# Swapping residues in a nanobody against the HicA toxin

The target is the bacterial toxin HicA.

Target sequence: MKRKELLRHLRQHGCRQLREGGNHTVFFNPSNFKTSTVPRHNEIEDFLANKICKDLGIPLVKKR

Starting nanobody, numbered sequentially rather than by an antibody scheme: EVQLVESGGGLVQAGGSLRLFCAASGFTVSTYLMAWLRQAPGKRREWVATILSDGNTDYADSVKDRFTISRDNAKNTVSLQMNSLKPEDTAIYFCARARGANGGYFGELFGYWGQGTQVTVSS

The two are predicted to dock like this:
């Protein structure tokens, strides 16, 4: 899936970006205090996108 | 040994201000993400504010523009300035440290917190 779509999904479920340096983006879920890491590339494999959602304790991304 | 000791809580009238302090020992506050959390009676612990190792800050929408997180690296302390207090701000306030330093965030963000300090806002 597109990275932009994944980030929109994370933000829609209340996750916030942590702004620490590096080549990847760390997200934080304030409701459960969990974190996950999103790669920088424009395309994210579907299994990785769903793992990120699991890590953050939010709904998995919808299949088309 | 990592220790966090909160202070500065008390009773205040609505519209008033308080400043909370967190004294840290066993680590340097500037190398970790530090935060304030709070827990009202019968509710889950809620995130309030975060200060990152680089100094960037973020706030829960409910406290934005009223609360300010800061740190004093020379004293190894974190502070929370609370202005325009509302009865809804009544809670035990906890200072928290991230489990890992410098972007090593996996699983749960916080691994340490103090005993808390009571803030009570009367109407």
């Amino acid at each position: 899936m597109k990275r932009k779509e994944l980030l929109r999904h994370l933000r829609q479920h209340g996750c916030r970006q942590l702004r620490e340096g590096g080549n990847h983006t760390v997200f934080f879920n304030p409701s459960n205090f969990k974190t996950s890491t999103v790669p920088r590339h424009n395309e994210i494999e579907d299994f990785l996108a769903n793992k990120i959602c699991k890590d953050l304790g939010i709904p998995l991304v919808k299949k088309r | 040994e990592v220790q966090l000791v909160e202070s500065g809580g008390g009773l205040v009238q609505a519209g008033g201000s308080l400043r909370l302090f967190c004294a840290a020992s066993g680590f340097t506050v500037s190398t970790y993400l530090m935060a304030w959390l709070r827990q009202a009676p019968g509710k889950r612990r809620e995130w309030v504010a975060t200060i990152l190792s680089d100094g960037n800050t973020d706030y829960a929408d409910s406290v934005k523009d009223r609360f300010t997180i800061s740190r004093d690296n020379a004293k190894n302390t974190v502070s929370l300035q609370m202005n325009s207090l509302k009865p809804e701000d009544t809670a035990i306030y906890f200072c928290a440290r991230a489990r890992g330093a410098n972007g090593g965030y996996f699983g749960e963000l916080f691994g340490y917190w103090g005993q808390g300090t009571q803030v009570t806002v009367s109407s």

All structures and binding outcomes here are computed predictions, not laboratory measurements.

## 1. L109V

Grafting L109V onto the starting design, our first template, is predicted to loosen its grip on HicA. In the binder's CDR3, L109 rests against target F28 and T35, and its backbone hydrogen-bonds to that of target F33. Valine is shorter and may not reach as well, but the variant cannot be placed reliably on the target, so that remains a guess. Leucine stays.

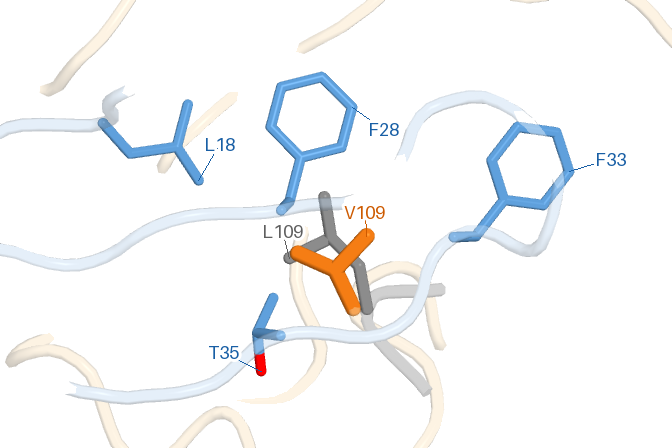
L109V near target L18, F28, F33 and T35, with the old side chain gray, the new one orange and target residues blue. These views use one predicted model apiece and draw its polar contacts as dashes; only those that persist from model to model count as bonds in the text.

## 2. F106P

Let's talk about F106P. It is predicted to help binding. The CDR3 phenylalanine only grazes target T35, whereas proline sits against target S36. Binder N102 also gains contact with target R19, and binder W113 with target F33. Proline restricts the backbone, so it may hold the loop in a shape that suits this strand of HicA. This variant becomes the template.

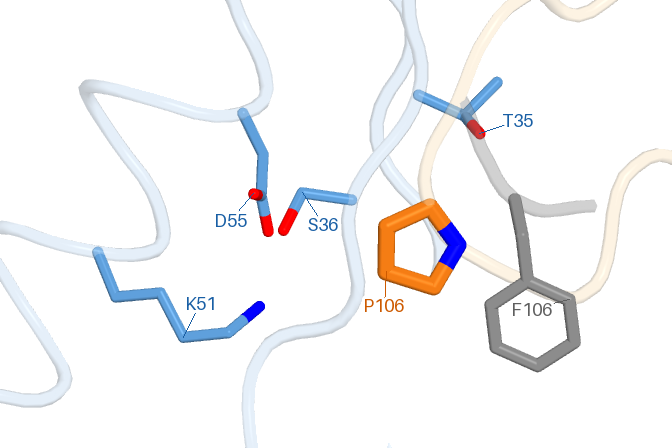
F106P with target T35, S36, K51 and D55.

## 3. G103I

The G103I mutant is expected to bind more avidly than the template. Glycine at this CDR3 position hardly reaches target V26 and T35, while isoleucine lies against target L18 and R19. Binder G104 gains a backbone hydrogen bond to target T37, although the recent N102 and P106 contacts with target R19 and S36 disappear. Covering a leucine and the greasy stem of an arginine plausibly outweighs those losses. The swap is carried forward.

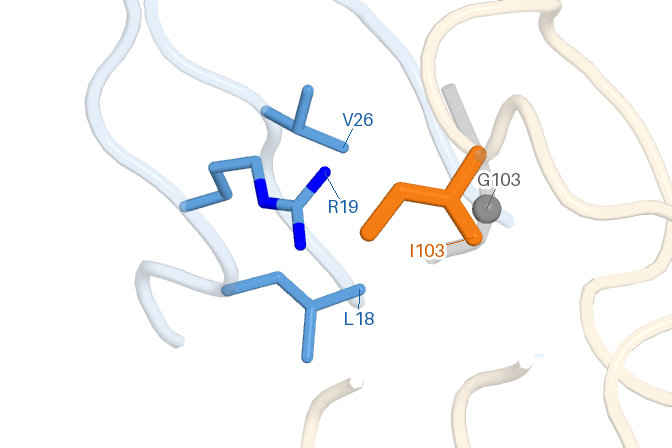
G103I beside target L18, R19 and V26.

## 4. Y59L

The Y59L change is computed to be about neutral for binding. This CDR2 residue hydrogen-bonds to target R16 through its backbone, and leucine does the same. The side chain seems to add little to the interface, and the template keeps Y59.

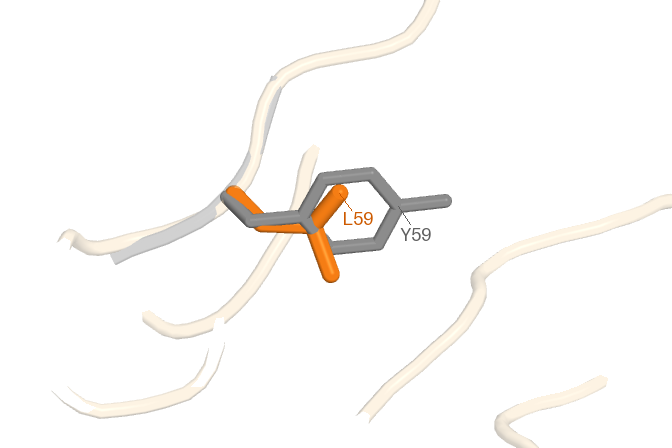
Y59L, with no target residue close enough to be drawn.

## 5. G107K

The G107K variant is expected to bind far less tightly than the template. In CDR3, G107 makes backbone hydrogen bonds with target T35, and lysine retains them. The only contact lost is between binder W113 and target F33, which hardly explains so large a drop. Perhaps this close approach of the backbones needs glycine's small size or unusual range of angles. Glycine stays.

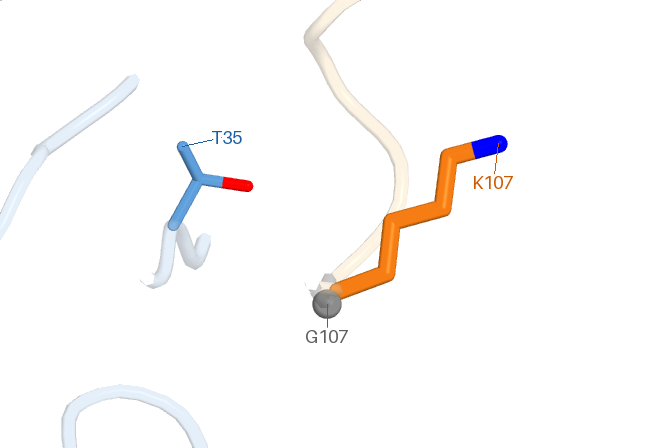
G107K next to target T35.

## 6. G104Q

Grafting G104Q onto the template leaves its predicted grip about unchanged. Glutamine keeps this CDR3 position's backbone hydrogen bond to target T37 and adds contact with target H24. There is evidently room for a side chain, but filling it does not appear to be enough. The swap is not kept.

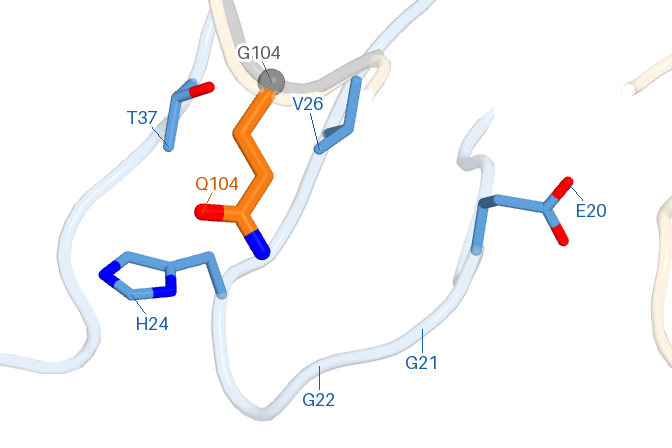
G104Q among target E20, G21, G22, H24, V26 and T37.

## 7. G104D

Now let's talk about G104D. It helps modelled binding. Aspartate gives up the backbone hydrogen bond to target T37, but forms a salt bridge with target R19 and nestles against H24 and V26. Elsewhere, binder R99 gains a hydrogen bond to target T35, and binder P106 meets target S36 again.

Since neutral glutamine also reaches H24 without benefit, pairing a negative charge with R19 is a likely source of the gain. This variant is the new template.

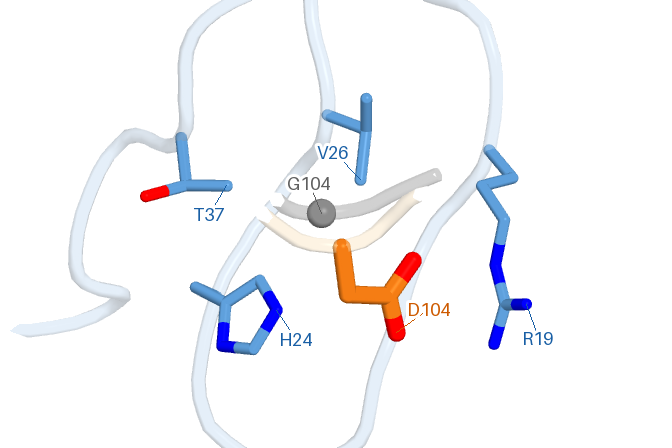
G104D with target R19, H24, V26 and T37.

## 8. I103L

The I103L mutant is predicted to bind less avidly than the template. Where isoleucine presses against target L18 and R19, leucine only skims them, along with V26 and T37. Binder D104 gains a hydrogen bond to target H24 but leaves V26. Binder D61 loses its salt bridge to target R16, and binder Y105 its backbone hydrogen bond to target T35.

The two side chains are isomers, so the difference probably comes down to where they branch. Isoleucine stays.

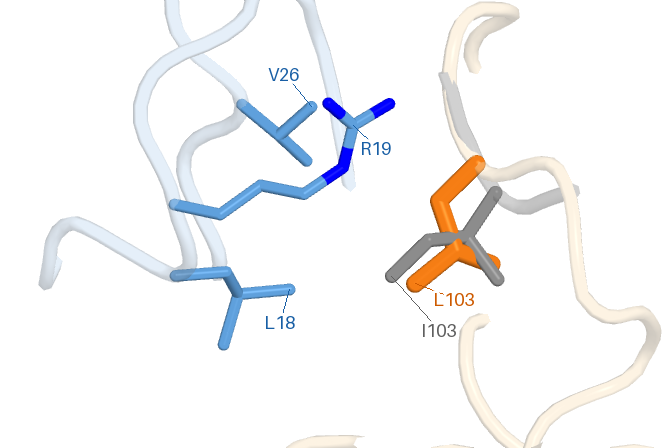
I103L beside target L18, R19 and V26.

## 9. L109Q

The L109Q change is predicted to hurt binding badly. In the current template, L109 touches target L18, F28 and T35. Glutamine keeps T35 and the backbone bond to target F33, but loses the hydrophobic L18 and F28. Binder R99 and D104 also let go of target T35 and V26, respectively.

New contacts from binder W47 to target F33 and from binder D104 to target H24 do not compensate. A polar amide seems a poor match for this oily patch, and the swap is dropped.

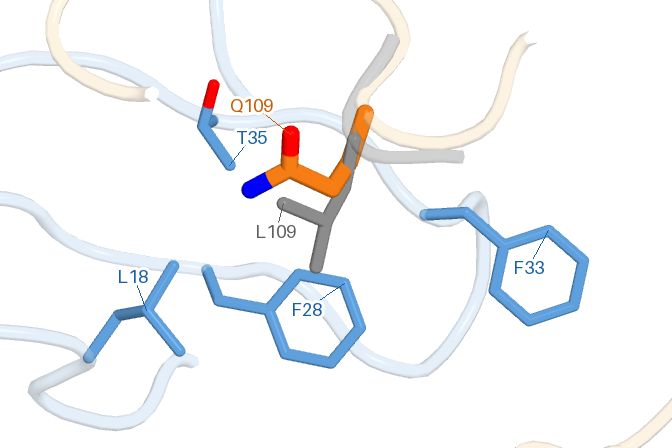
L109Q with target L18, F28, F33 and T35.

## 10. Y59F

The Y59F variant is expected to bind about as well as the template. Removing the hydroxyl leaves the backbone hydrogen bond to target R16 intact. Together with Y59L, this suggests that the main chain does the work here. Y59 is retained.

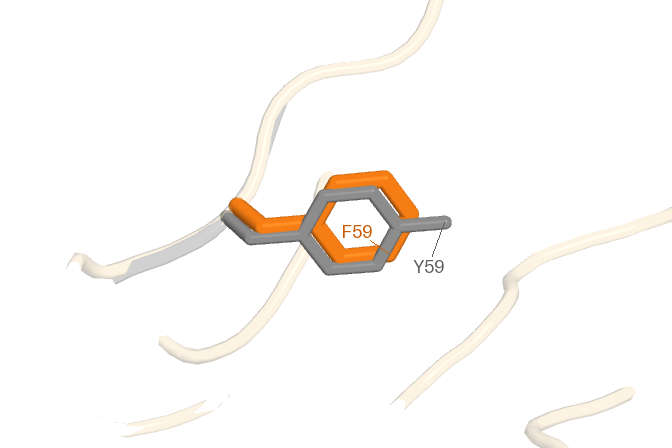
Y59F, with no target residue near enough to show.

## 11. F110Y

Grafting F110Y onto the template makes little difference to its computed grip. Either ring at this CDR3 position lies against target F28 and F33. Binder R99 loses its hydrogen bond to target T35, and binder D104 its contact with target V26, at no evident cost, so those contacts may be minor. The hydroxyl offers no apparent advantage, and F110 stays.

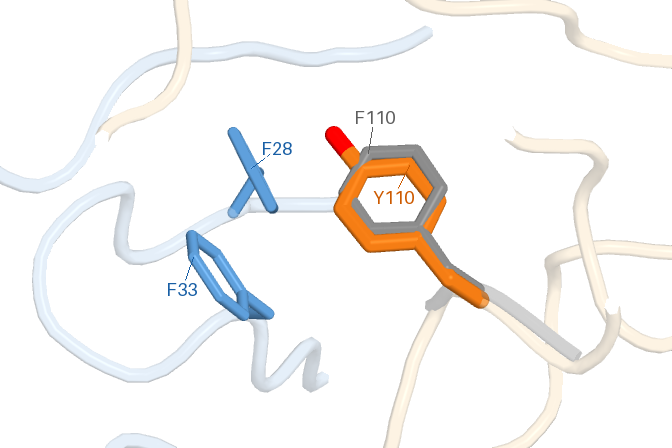
F110Y next to target F28 and F33.

## 12. L109A

Let's look at L109A. It hurts predicted binding severely. Alanine still touches target F28 and keeps the backbone bond to F33, but no longer reaches L18 or T35. Binder L52 also loses target L18, and binder I103 loses target L18 and R19. Leucine's bulk may therefore support a whole hydrophobic cluster around L18. The template is unchanged.

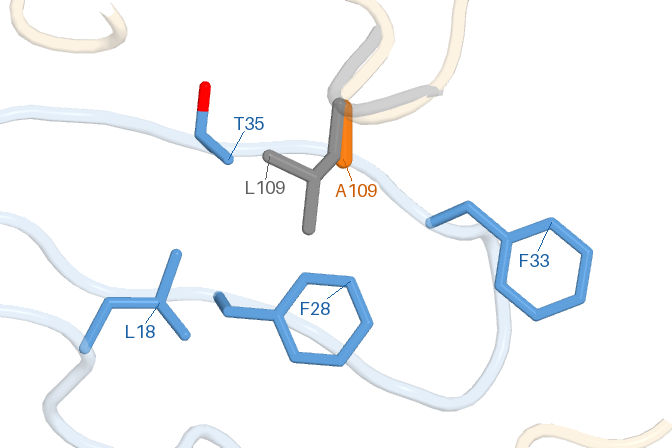
L109A among target L18, F28, F33 and T35.

## 13. P106Q

The P106Q mutant is expected to bind less avidly than the template. Proline contacts both S36 on a target strand and D55 on a target helix, while glutamine keeps only D55. Binder L52, R99 and D104 lose contact with target L18, T35 and V26, respectively. Such scattered losses would fit a loop that is less well held without proline's ring. P106 stays.

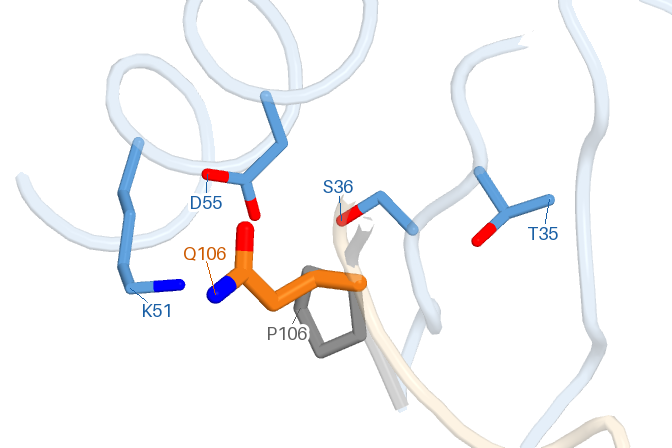
P106Q near target T35, S36, K51 and D55.

## 14. L109T

The L109T change is computed to hurt binding. Threonine preserves the contacts with target F28 and T35 and the backbone pairing with F33, even adding a hydrogen bond to the F33 backbone. However, it misses target L18, and binder I103 slips off target R19. The added polar bond apparently cannot replace leucine's hydrophobic reach, so leucine is kept.

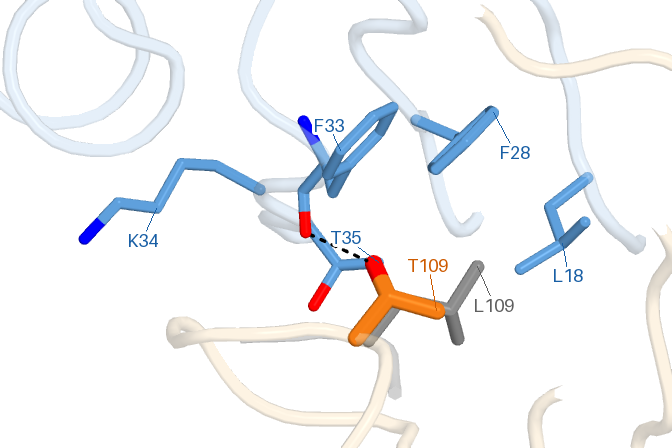
L109T with target L18, F28, F33, K34 and T35.

## 15. D104M

The D104M variant is predicted to bind less tightly than the template. Methionine still touches target H24 and trades V26 for T37, but it cannot form the salt bridge with R19. Binder R99 also loses its hydrogen bond to target T35. As with glutamine, an uncharged side chain fits without matching aspartate, which again points to charge. D104 stays.

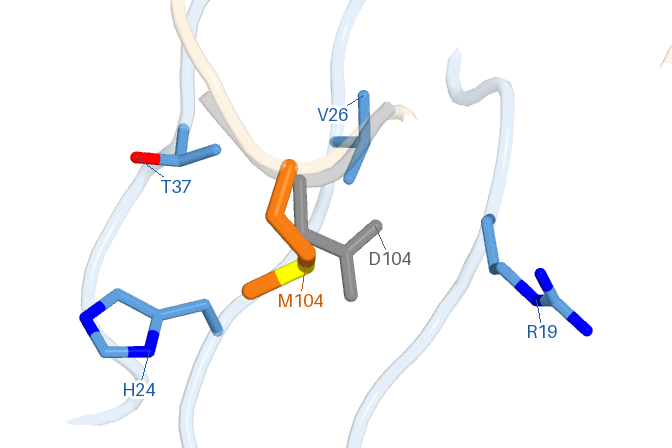
D104M beside target R19, H24, V26 and T37.

## 16. P106H

Grafting P106H onto the template loosens its predicted grip. Histidine keeps target D55 but loses S36, and binder R99 and D104 part from target T35 and V26. Phenylalanine, glutamine and histidine all fare worse than proline here and all miss S36, suggesting that a compact, constrained residue suits this spot. The swap is not kept.

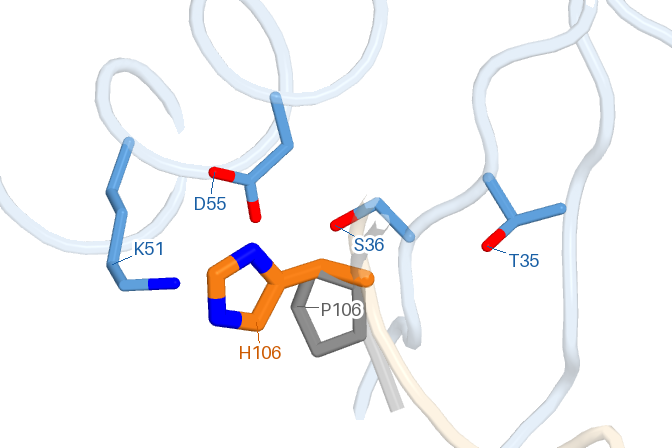
P106H with target T35, S36, K51 and D55.

## The best design and what HicA wants from a binder

The best design is variant 7, which carries F106P/G103I/G104D. It is predicted to bind far better than the start, and its interface is modelled with confidence.

Final sequence: EVQLVESGGGLVQAGGSLRLFCAASGFTVSTYLMAWLRQAPGKRREWVATILSDGNTDYADSVKDRFTISRDNAKNTVSLQMNSLKPEDTAIYFCARARGANIDYPGELFGYWGQGTQVTVSS

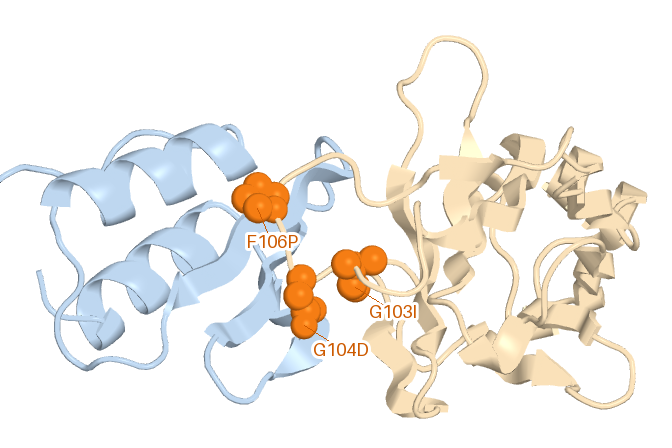
The final complex, with HicA pale blue, the nanobody pale orange and the F106P/G103I/G104D side chains as orange spheres.

The predictions favor a CDR3 that lays its backbone along HicA's, with binder G107 bonded to target T35 and binder L109 to target F33. Among the residues tried, they prefer glycine at 107, proline at 106, isoleucine at 103 against target L18 and R19, and a negatively charged aspartate at 104 facing R19. At 109 they favor leucine, a hydrophobic side chain long enough to span target L18 and F28.

Around that core, binder L33 and L52 cover target L18, binder L37, R45, F110 and W113 surround target F33, and binder W47 lies on target R16, F28 and P30. Binder D58 and D61 pair with target R16, and binder E108 with target K34. Of these supporting positions only 110 is varied, and it accepts tyrosine. Binder position 59, which contacts through its backbone, accepts leucine or phenylalanine.

The largest predicted penalties come from lysine at 107 and from alanine or glutamine at 109. The predictions also argue against valine or threonine at 109, leucine at 103, an uncharged residue at 104, and a larger side chain in place of proline at 106.